The binder, an antibody Fv, covers a strongly basic face of its target. This face comprises the N-terminal residues, a stretch in which arginines run up to an exposed methionine and a glutamate, a loop with an arginine beside a proline, and part of the C-terminal tail. The target is the protein component of bacterial ribonuclease P from Bacillota, which assists the enzyme's RNA in maturing the 5′ ends of transfer RNAs.

Target sequence: MKFTVTIKRNHEFQRLYHKGKSAVTPYLALYCRKNRRMENRLGLTVGKKVGGAVTRNRVRRRVREIYRLHEGELRPGYDIVVVARVKAAFATYRQLERSFLSLADKLGLKAREAGEP

Starting binder: VH: EVQLQESGPSLVKPSQTLSLTCSVTGDARSIYYLSWIRKFPGNKLEYMGYIDYDGDTAYHPSLKSRISITRDTSKNQYYLQLNSVTTEDTATYYCASLPLGVWGAGTTVTVSS VL: DIVLTQSPATLSVTPGDSVSLSCRASQSLDNRLHWYQQKSHESPRLLIKYANELASGIPSRFSGSGSGTDFTLSINSVETEDFGMYFCQQTTGTPITFGGGTKLEIK

A model of the two together, with the target as the first chain:
């Protein structure tokens, strides 16, 4: 990822879960909180309820790839945690992608377009 | 594309407030962080602080008690105020769209009696 | 604050020489180290972003390398318009900090 650093510490995830803005789809939950670092930070959570190790790793890779490809469409300065929900195990890549983008839009994370108020 | 231009007085007396304006032309919507940076005699650069798109500010700790960064989105202008200046505040002042963006041309401010 | 130490302070070369400028950080930056050029009476110009990515419009004779704490800006075959000041900047920590600069001058 070019503009985003990985969130590594558990207490940082917990801060987002408790104090961040959030939104959900059937496939994903997104938590975000403004930071003071002038860049984004990303955490991914794929819990054991999603499936076995192979399934969890596939979901994690797809969500990470979706983020990487759309990173340039996001505004900077946010800590973001993406939580895969159980239905993510059965989602197509495109379903996960649309889910991520809709959540980012709902939470105000998308970069602004030229000419918008 | 976006262009930045600083303006304000070139001479300020000690103990006064330094007030500068950064005017933005072009795609002002692309600026997420408007920063003020100064370059001292001897070429040392100091990051002073920013105001972001939401209007939130962050300041260098050494300046926090005397700095204010504000904006007027209707005019596409950003402002720097630095209170209680001394001769050590003599520098060239830049506004910039950071972390990775364009810088203004800079304006030199001398603090002298 | 993250301290950036640039060396050498001054580098005197003849046009056509190839040079390397060093920037060393007091703590790991990953790739959040950027290079600027500033000529006399001009604003800083971004050359290299994220350690090794050439900024738009910058000639390919400029390149960057390094990660972590040690970074290098290289200029292959210096041209006369390349003389001036070079600064590194880090964006890993807050506040943003800059190196002390390297002056590239004609021998």
């Amino acid at each position: 990822m070019k503009f985003t650093v990985t969130i590594k510490r558990n207490h940082e995830f917990q801060r987002l879960y408790h104090k961040g803005k959030s939104a959900v789809t059937p496939y994903l939950a997104l938590y975000c909180r403004k930071n003071r670092r002038m860049e984004n930070r990303l955490g991914l959570t794929v819990g054991k309820k999603v499936g076995g190790a192979v399934t969890r790793n596939r979901v994690r890779r797809r969500v990470r790839e979706i983020y990487r490809l759309h990173e340039g469409e996001l505004r900077p300065g946010y800590d973001i945690v993406v939580v895969a929900r159980v239905k993510a195990a059965f989602a197509t890549y495109r379903q996960l992608e649309r889910s991520f983008l809709s959540l980012a839009d709902k939470l105000g994370l998308k970069a602004r377009e030229a000419g918008e108020p | 594309e976006v262009q930045l231009q600083e303006s304000g007085p070139s001479l300020v007396k000690p103990s006064q407030t330094l007030s500068l304006t950064c005017s933005v032309t072009g795609d002002a919507r692309s600026i997420y962080y408007l920063s003020w940076i100064r370059k001292f005699p001897g070429n040392k650069l100091e990051y002073m602080g920013y105001i972001d798109y939401d209007g939130d500010t962050a300041y260098h700790p050494s300046l926090k008690s005397r700095i204010s960064i504000t904006r007027d989105t209707s005019k596409n202008q950003y402002y720097l105020q630095l209170n209680s200046v001394t001769t050590e505040d003599t520098a060239t002042y830049y506004c910039a769209s950071l972390p990775l963006g364009v810088w203004g041309a800079g304006t030199t401010v001398t603090v002298s009696s | 604050d993250i301290v950036l130490t640039q060396s050498p302070a001054t580098l005197s070369v003849t046009p056509g020489d190839s040079v390397s400028l060093s920037c060393r950080a007091s703590q790991s930056l990953d790739n959040r180290l950027h290079w600027y050029q500033q000529k006399s009476h001009e604003s800083p110009r971004l050359l290299i972003k994220y350690a090794n990515e050439l900024a738009s419009g910058i000639p390919s004779r400029f390149s960057g390398s390094g990660s972590g704490t040690d970074f290098t800006l290289s200029i292959n075959s210096v041209e006369t318009e390349d003389f001036g000041m070079y600064f590194c900047q880090q964006t890993t920590g807050t506040p943003i900090t800059f190196g002390g600069g390297t002056k590239l001058e004609i021998k």

Binder residues carry the prefix H: or L: for the heavy or light chain, and target residues carry none; numbering runs sequentially along each chain. The structures are models, and each verdict on binding is a prediction drawn from the modelled interface, not a measurement.

In the starting model, H:Asp52, H:Asp54 and H:Asp56 form salt bridges with Lys34, and H:Asp54 also pairs with Arg75. H:Tyr33, H:Tyr50, H:Pro99 and L:Ile96 gather around Met38. H:Tyr32 and H:Tyr53 cover the Arg75 side, and L:Tyr50 rests on Phe3. This design is the first baseline.

In our computational screen, the first step combines H:arginine 29 to tyrosine, H:tyrosine 33 to leucine, H:proline 99 to lysine and L:isoleucine 96 to glutamate, and is predicted to weaken binding greatly. The baseline stays. In it, H:Arg29 packs on the C-terminal tail, H:Tyr33 on Met38 and Pro76, and both H:Pro99 and L:Ile96 on Met38. The variant's placement is unreliable, so its new contacts cannot be read. One likely contributor is L:Glu96, which brings a charge to a spot where a nonpolar side chain meets Met38.

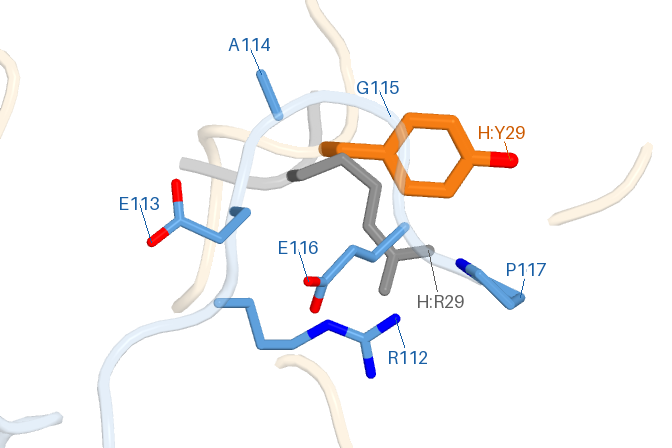
H:arginine 29 to tyrosine (old side chain gray, new one orange) beside target residues Arg112 to Pro117 (blue). In every panel, a dashed line is a polar contact in that particular model; the discussion ignores those that don't recur across predictions.

Introducing H:alanine 58 to asparagine, L:arginine 32 to isoleucine and L:threonine 94 to methionine is predicted to raise binding to the target, and the variant becomes the baseline. L:Arg32 forms a salt bridge with Glu39; L:Ile32 gives that up and packs on Val5 and Glu39 instead. H:Asn58 and L:Met94 add little direct contact. Elsewhere, H:Leu98 now packs on Met38, and the backbone of H:Ile31 bonds to Arg112. The gain may come partly from the nonpolar match between L:Ile32 and Val5, though the step does not isolate it.

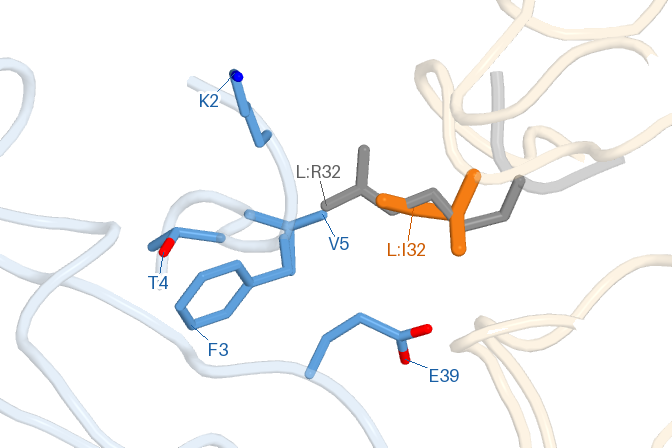
L:arginine 32 to isoleucine, with target residues Lys2 to Val5 and Glu39.

The variant with H:tyrosine 50 to arginine, H:tyrosine 53 to isoleucine and L:tyrosine 50 to alanine probably binds far less strongly, and the baseline is kept. H:Arg50 still packs on Met38 and hydrogen-bonds to the backbone of Arg36 and Arg37. H:Ile53, however, hardly reaches Arg75, where the tyrosine packs on both Arg75 and Arg112. L:Ala50 loses the contacts with Lys2 and Phe3, and the whole pose shifts. Alanine is probably too small to replace the tyrosine on that patch, but the three substitutions cannot be separated.

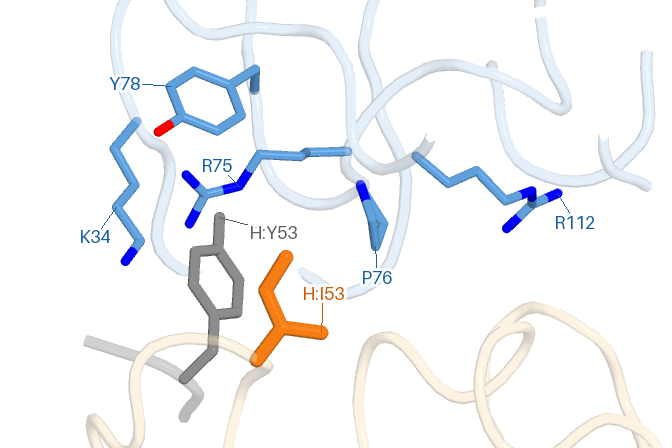
H:tyrosine 53 to isoleucine, near target residues Lys34, Arg75, Pro76, Tyr78 and Arg112.

H:arginine 29 to aspartate, L:asparagine 31 to leucine and L:isoleucine 32 to asparagine are evaluated together for their effect on binding, and the predicted call is strongly unfavorable. The baseline is unchanged. H:Asp29 trades packing on Ala114 for a hydrogen bond to the backbone of Gly115. L:Asn31 hydrogen-bonds to the backbone of Met1, whereas L:Leu31 finds no stable partner. L:Asn32 bonds to Glu39 but no longer packs on Val5. A plausible factor is that leucine's side chain cannot form the hydrogen bond that asparagine makes.

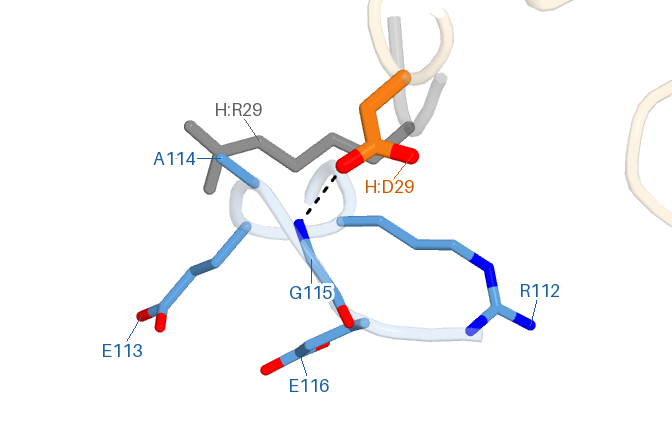
H:arginine 29 to aspartate, with target residues Arg112 to Glu116.

The next entry is H:tyrosine 50 to arginine, L:isoleucine 32 to glutamate and L:threonine 91 to asparagine; predicted affinity, sharply down. The baseline remains. There, H:Tyr50 and L:Thr91 pack on Met38, and L:Ile32 covers Val5 and Glu39. The model does not place the variant dependably, so the fate of these contacts is unknown. L:Glu32 would probably be unwelcome beside Glu39, since the two charges are alike.

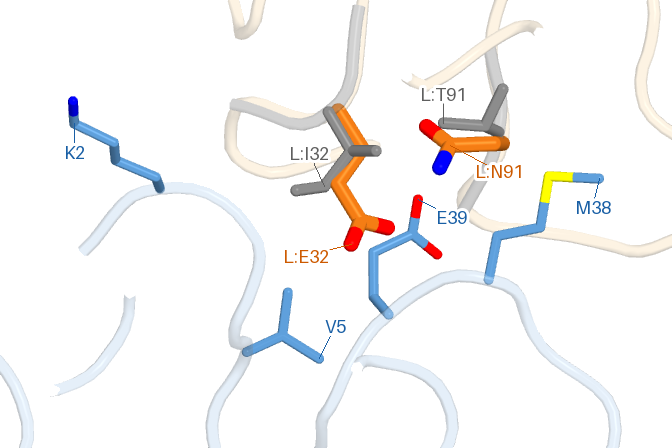
L:isoleucine 32 to glutamate and L:threonine 91 to asparagine, near target residues Lys2, Val5, Met38 and Glu39.

In our computational screen, H:arginine 29 to histidine, H:tyrosine 50 to phenylalanine, H:aspartate 52 to asparagine and H:proline 99 to asparagine are together predicted to weaken binding, though less drastically than the preceding set. The baseline holds. H:His29 keeps the packing on Ala114 and adds a backbone hydrogen bond to Arg112, and H:Phe50 packs on Arg37 and Met38. Against this, H:Asn52 loses the salt bridge with Lys34, and H:Asn99 has only slight contact with Met38. Loss of the negative charge at H:52 is a reasonable partial explanation.

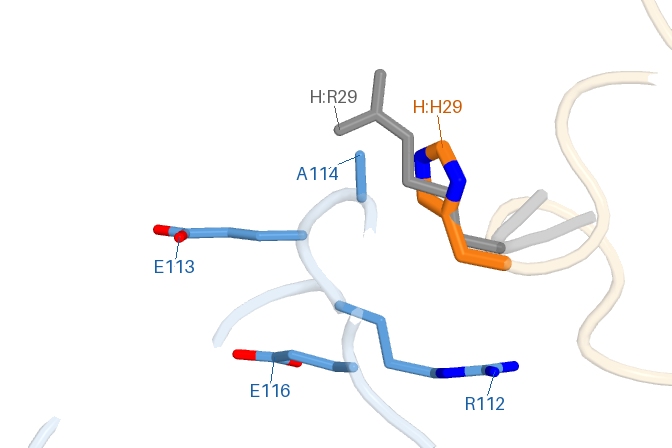
H:arginine 29 to histidine, beside target residues Arg112, Glu113, Ala114 and Glu116.

Introducing H:aspartate 54 to asparagine, L:isoleucine 32 to tyrosine, L:tyrosine 50 to tryptophan and L:threonine 91 to leucine is predicted to lower binding by a large margin, so the baseline stands. It has H:Asp54 paired with Lys34, L:Ile32 on Val5 and Glu39, L:Tyr50 on Lys2 and Phe3, and L:Thr91 on Met38. No trustworthy arrangement emerges for the replacements. Asparagine is neutral and cannot keep the salt bridge to Lys34, which may account for some of the loss.

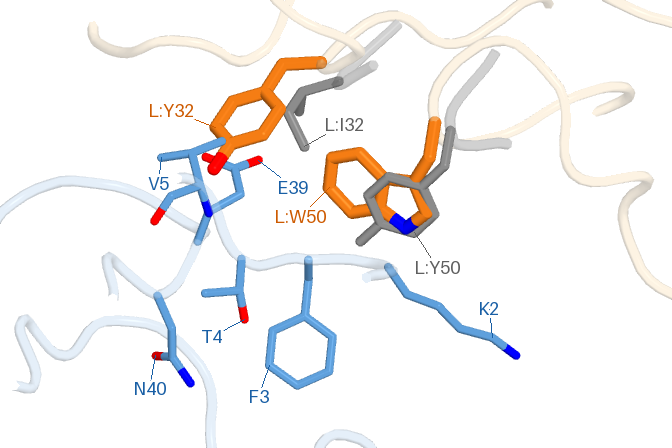
L:isoleucine 32 to tyrosine and L:tyrosine 50 to tryptophan, with target residues Lys2 to Val5, Glu39 and Asn40.

The variant with H:tyrosine 33 to leucine, H:leucine 98 to glutamate and L:aspartate 30 to asparagine probably binds much less strongly, and the baseline does not move. Its H:Tyr33 packs on Met38 and Pro76 and hydrogen-bonds to the backbone of Arg37, H:Leu98 packs on Met38, and L:Asp30 touches Val5. The variant's own contacts are too uncertain to describe. A charged glutamate is presumably a poor substitute for leucine against Met38.

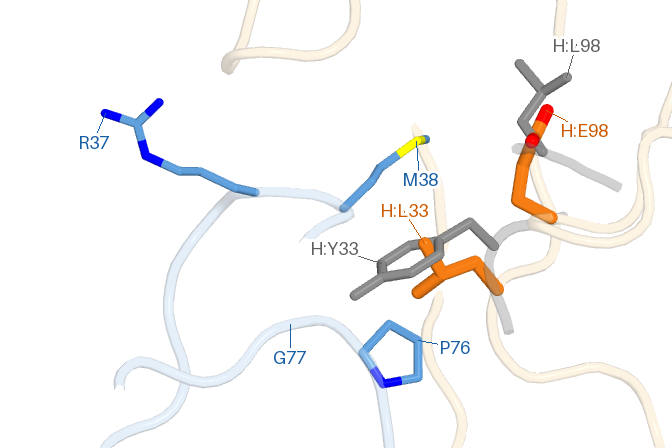
H:tyrosine 33 to leucine and H:leucine 98 to glutamate, around target residues Arg37, Met38, Pro76 and Gly77.

H:arginine 29 to glutamine, H:tyrosine 33 to phenylalanine, H:proline 99 to lysine and L:leucine 29 to valine are evaluated as a set, and the predicted call is favorable; this variant is the new baseline. H:Lys99 keeps the packing on Met38, extends it to Pro76, hydrogen-bonds to the backbone of Met38 and forms a salt bridge with Glu39. H:Phe33 retains its packing but loses the tyrosine's hydrogen bond to Arg37. H:Gln29 gains a backbone hydrogen bond to Arg112, while position L:29 has no stable contact either way. H:Tyr50 and H:Asn58 also gain hydrogen bonds to the backbone of Arg37 and Arg36, respectively. The positive lysine opposite Glu39 is a likely contributor, although the same substitution also appears in the unsuccessful first step, in different company.

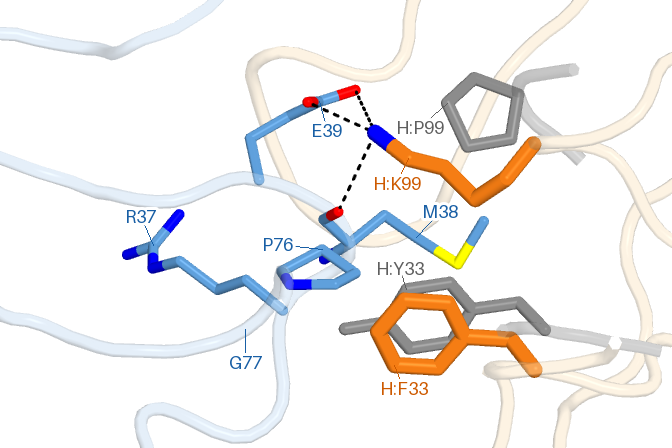
H:tyrosine 33 to phenylalanine and H:proline 99 to lysine, with target residues Arg37, Met38, Glu39, Pro76 and Gly77.

Next come H:glutamine 29 to serine, L:isoleucine 32 to glutamine, L:methionine 94 to glutamate and L:isoleucine 96 to proline; predicted affinity, down. The baseline is retained. L:Glu94 gains a salt bridge with Arg36, L:Gln32 hydrogen-bonds to the backbone of Phe3, and L:Pro96 still packs on Met38. But H:Ser29 loses the bond to Arg112, and H:Tyr50 loses its hydrogen bonds to the backbone of Arg36 and Arg37. The new charge pair apparently does not repay these losses.

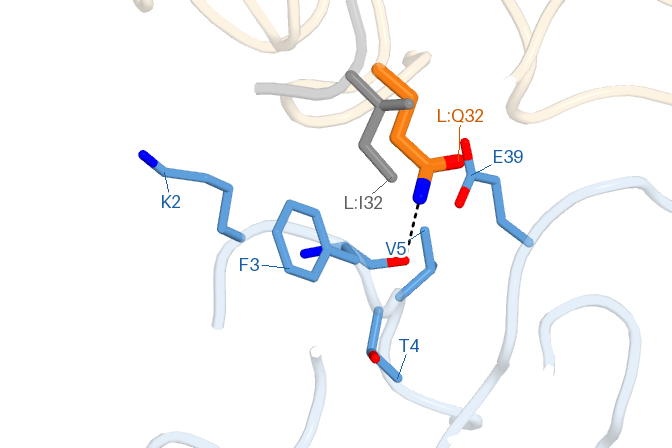
L:isoleucine 32 to glutamine, near target residues Lys2 to Val5 and Glu39.

In our computational screen, H:phenylalanine 33 to leucine, H:tyrosine 50 to tryptophan, H:aspartate 56 to tyrosine and H:threonine 57 to proline are jointly predicted to weaken binding severely, leaving the baseline in place. In that design, H:Phe33 packs on Met38 and Pro76, H:Tyr50 holds the backbone of Arg36 and Arg37, and H:Asp56 pairs with Lys34 and Arg36. The variant has no pose worth interpreting. Tyrosine at H:56 carries no negative charge for those two basic residues, which may be part of the problem.

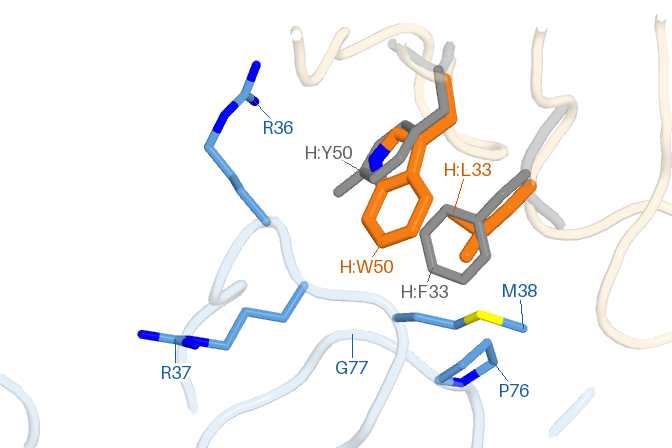
H:phenylalanine 33 to leucine and H:tyrosine 50 to tryptophan, around target residues Arg36 to Met38, Pro76 and Gly77.

Introducing H:aspartate 27 to isoleucine, H:phenylalanine 33 to asparagine, H:tyrosine 53 to glycine and H:lysine 99 to glycine is predicted to lower binding heavily, and the baseline persists. Before the change, H:Tyr53 packs on and hydrogen-bonds to Arg75, and H:Lys99 bridges to Glu39; H:Asp27 has no stable contact. Afterwards the modelled placement is unreliable. Glycine has no side chain with which to replace the lysine's contacts, a probable but not isolated cause.

The variant with H:lysine 99 to leucine, L:aspartate 30 to tyrosine and L:asparagine 52 to serine probably binds far less strongly, so the baseline is kept. H:Leu99 packs on Pro76 only, without the lysine's contacts to Met38 and Glu39. L:Ser52 loses the asparagine's hydrogen bond to Lys2, and L:Tyr30 makes only marginal contact with Arg9. Uncharged leucine cannot pair with Glu39, which fits the predicted drop.

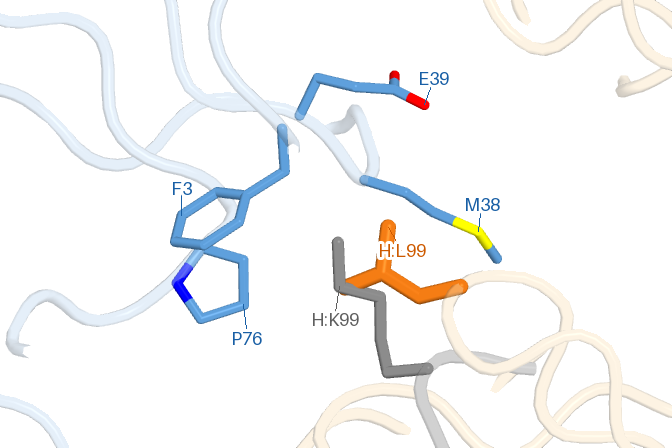
H:lysine 99 to leucine, beside target residues Phe3, Met38, Glu39 and Pro76.

H:tyrosine 53 to lysine, L:aspartate 30 to glutamate and L:glutamate 53 to threonine are evaluated together, and the predicted call is favorable; the baseline now includes all three. L:Glu30 packs on Val5 and hydrogen-bonds to both the backbone and the side chain of Thr6, where L:Asp30 has only marginal contact with Val5. L:Thr53 hydrogen-bonds to Lys2. H:Lys53, by contrast, gives up the contacts with Arg75 and lies near the like-charged Arg112. Elsewhere, H:Asp27 gains a salt bridge with Arg112, and H:Asp54 gains one with Arg75. Glutamate's extra length may help it reach Thr6; the lysine looks more like a tolerated cost than a source of the gain.

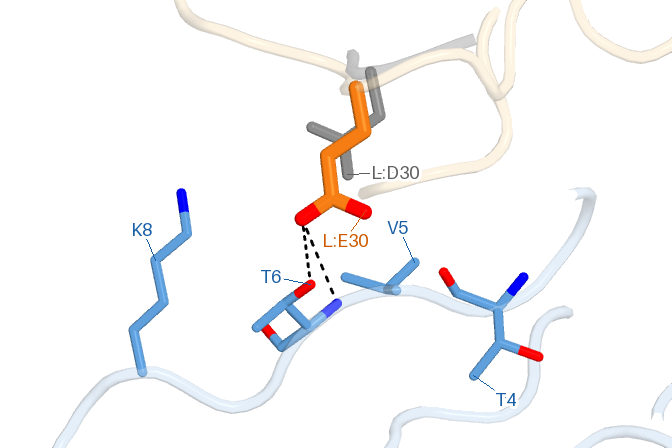
L:aspartate 30 to glutamate, with target residues Thr4, Val5, Thr6 and Lys8.

The following set is H:aspartate 54 to glutamine, H:aspartate 56 to serine, L:threonine 53 to glycine and L:glycine 93 to alanine; predicted affinity, steeply down. The baseline survives. Its H:Asp54 pairs with Lys34 and Arg75, H:Asp56 with Lys34 and Arg36, and L:Thr53 bonds to Lys2. The variant cannot be placed well enough to show what replaces them. Removing two negative charges from so basic a patch probably hurts.

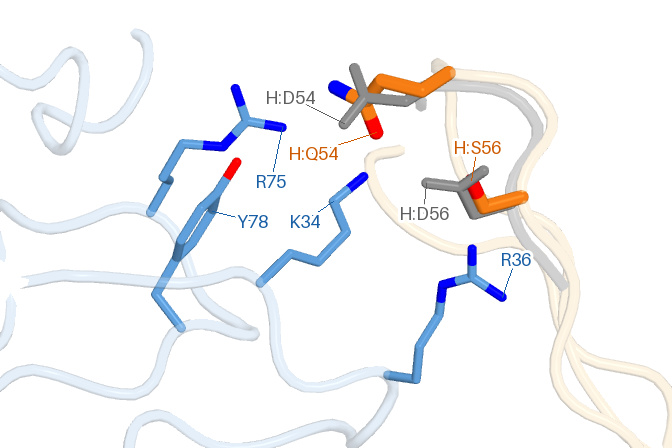
H:aspartate 54 to glutamine and H:aspartate 56 to serine, near target residues Lys34, Arg36, Arg75 and Tyr78.

In our computational screen, H:aspartate 52 to leucine, L:tyrosine 50 to valine and L:isoleucine 96 to valine are together predicted to weaken binding profoundly, and the baseline is unaltered. H:Leu52 packs on Arg75, Pro76 and Ala111 but loses the salt bridge with Lys34. L:Val50 touches Val5, giving up Phe3 and a hydrogen bond to Glu39, while L:Val96 still packs on Met38. The pose shifts, and the contacts of H:Asp27 and H:Gln29 with Arg112 disappear. Leucine's lack of charge opposite Lys34 is one plausible reason.

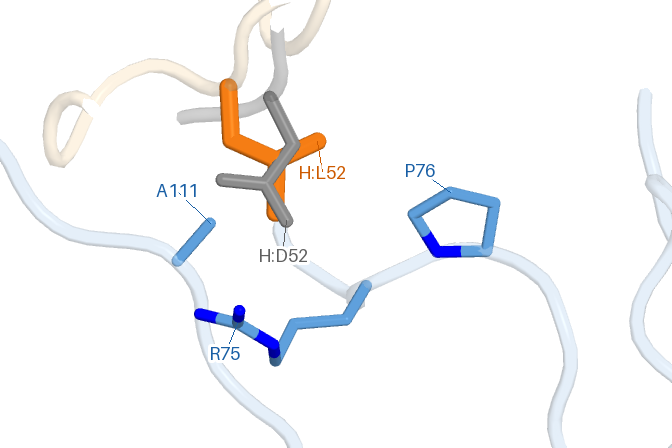
H:aspartate 52 to leucine, with target residues Arg75, Pro76 and Ala111.

Introducing H:tyrosine 32 to glycine, H:leucine 98 to phenylalanine and L:tyrosine 50 to serine is predicted to lower binding very substantially; the baseline stays. In it, H:Tyr32 packs on Arg75 and Pro76 and hydrogen-bonds to the backbone of Arg112, H:Leu98 packs on Met38, and L:Tyr50 contacts Phe3 and Glu39. The replacements have no dependable pose. Glycine offers no side chain to take over from H:Tyr32, which probably contributes.

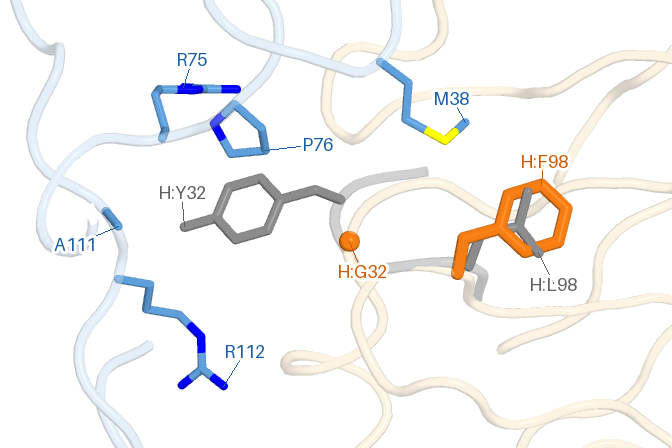
H:tyrosine 32 to glycine and H:leucine 98 to phenylalanine, around target residues Met38, Arg75, Pro76, Ala111 and Arg112.

The variant with H:aspartate 54 to tryptophan, L:tyrosine 50 to glutamine and L:methionine 94 to alanine probably binds much less strongly, and the baseline is again preserved. That design relies on H:Asp54 for salt bridges with Lys34 and Arg75, on L:Tyr50 for Phe3 and Glu39, and on L:Met94 for packing on Arg37. The variant's contacts remain unresolved. Tryptophan is bulky and uncharged, so it cannot keep the salt bridges, a likely share of the loss.

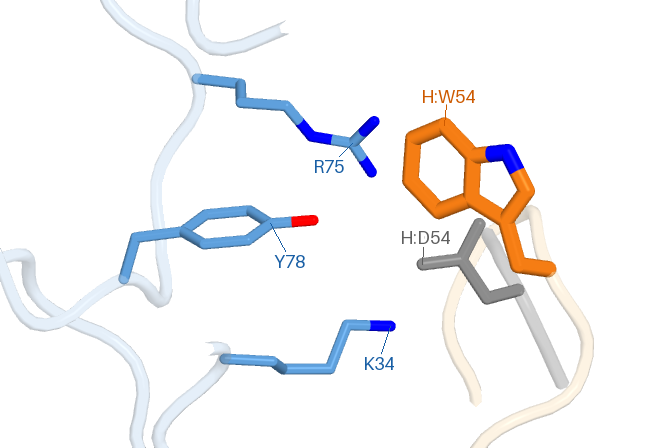
H:aspartate 54 to tryptophan, beside target residues Lys34, Arg75 and Tyr78.

The overall best design is therefore the one that brings in H:Lys53, L:Glu30 and L:Thr53 on top of the two earlier favorable sets. It is predicted to bind far better than the starting binder, with a confidently modelled interface.

Final binder: VH: EVQLQESGPSLVKPSQTLSLTCSVTGDAQSIYFLSWIRKFPGNKLEYMGYIDKDGDTNYHPSLKSRISITRDTSKNQYYLQLNSVTTEDTATYYCASLKLGVWGAGTTVTVSS VL: DIVLTQSPATLSVTPGDSVSLSCRASQSVENILHWYQQKSHESPRLLIKYANTLASGIPSRFSGSGSGTDFTLSINSVETEDFGMYFCQQTTGMPITFGGGTKLEIK

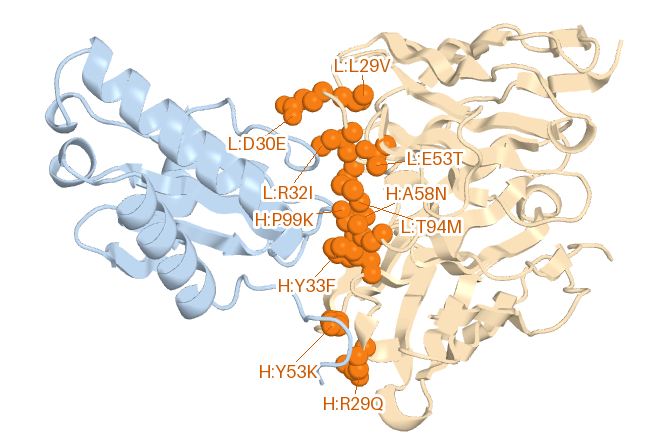
The whole final complex, with the target in pale blue, the binder in pale orange and the side chains that differ from the start as orange spheres.

Taken together, the predictions favor a binder that sets acids against the target's basic patch. Aspartates at H:52, H:54 and H:56 meet Lys34, Arg36 and Arg75, and every set that replaces one of them with a neutral residue scores worse. Around Met38 and Pro76, they favor an aromatic residue at H:33, with leucine and asparagine appearing only in losing sets, and nonpolar leucine and isoleucine at H:98 and L:96. Tyrosine is the best choice tried at H:50, where its hydrogen bonds to the backbone of Arg36 and Arg37 accompany packing on Met38. A lysine at H:99 suits Glu39, though its success depends on its partners.

On the N-terminal side, the predictions favor isoleucine at L:32 against Val5, tyrosine at L:50 for Phe3 and Glu39, and glutamate at L:30 for Thr6. What to avoid is loss of the acids, charge pressed against Met38 without a partner, and small or poorly matched replacements for the contacting tyrosines. Position H:53 remains unsettled, since lysine there comes with a gain despite its like-charged neighbor. Nearly all these substitutions are tried in groups, so each lesson is a tendency, not a proven single effect.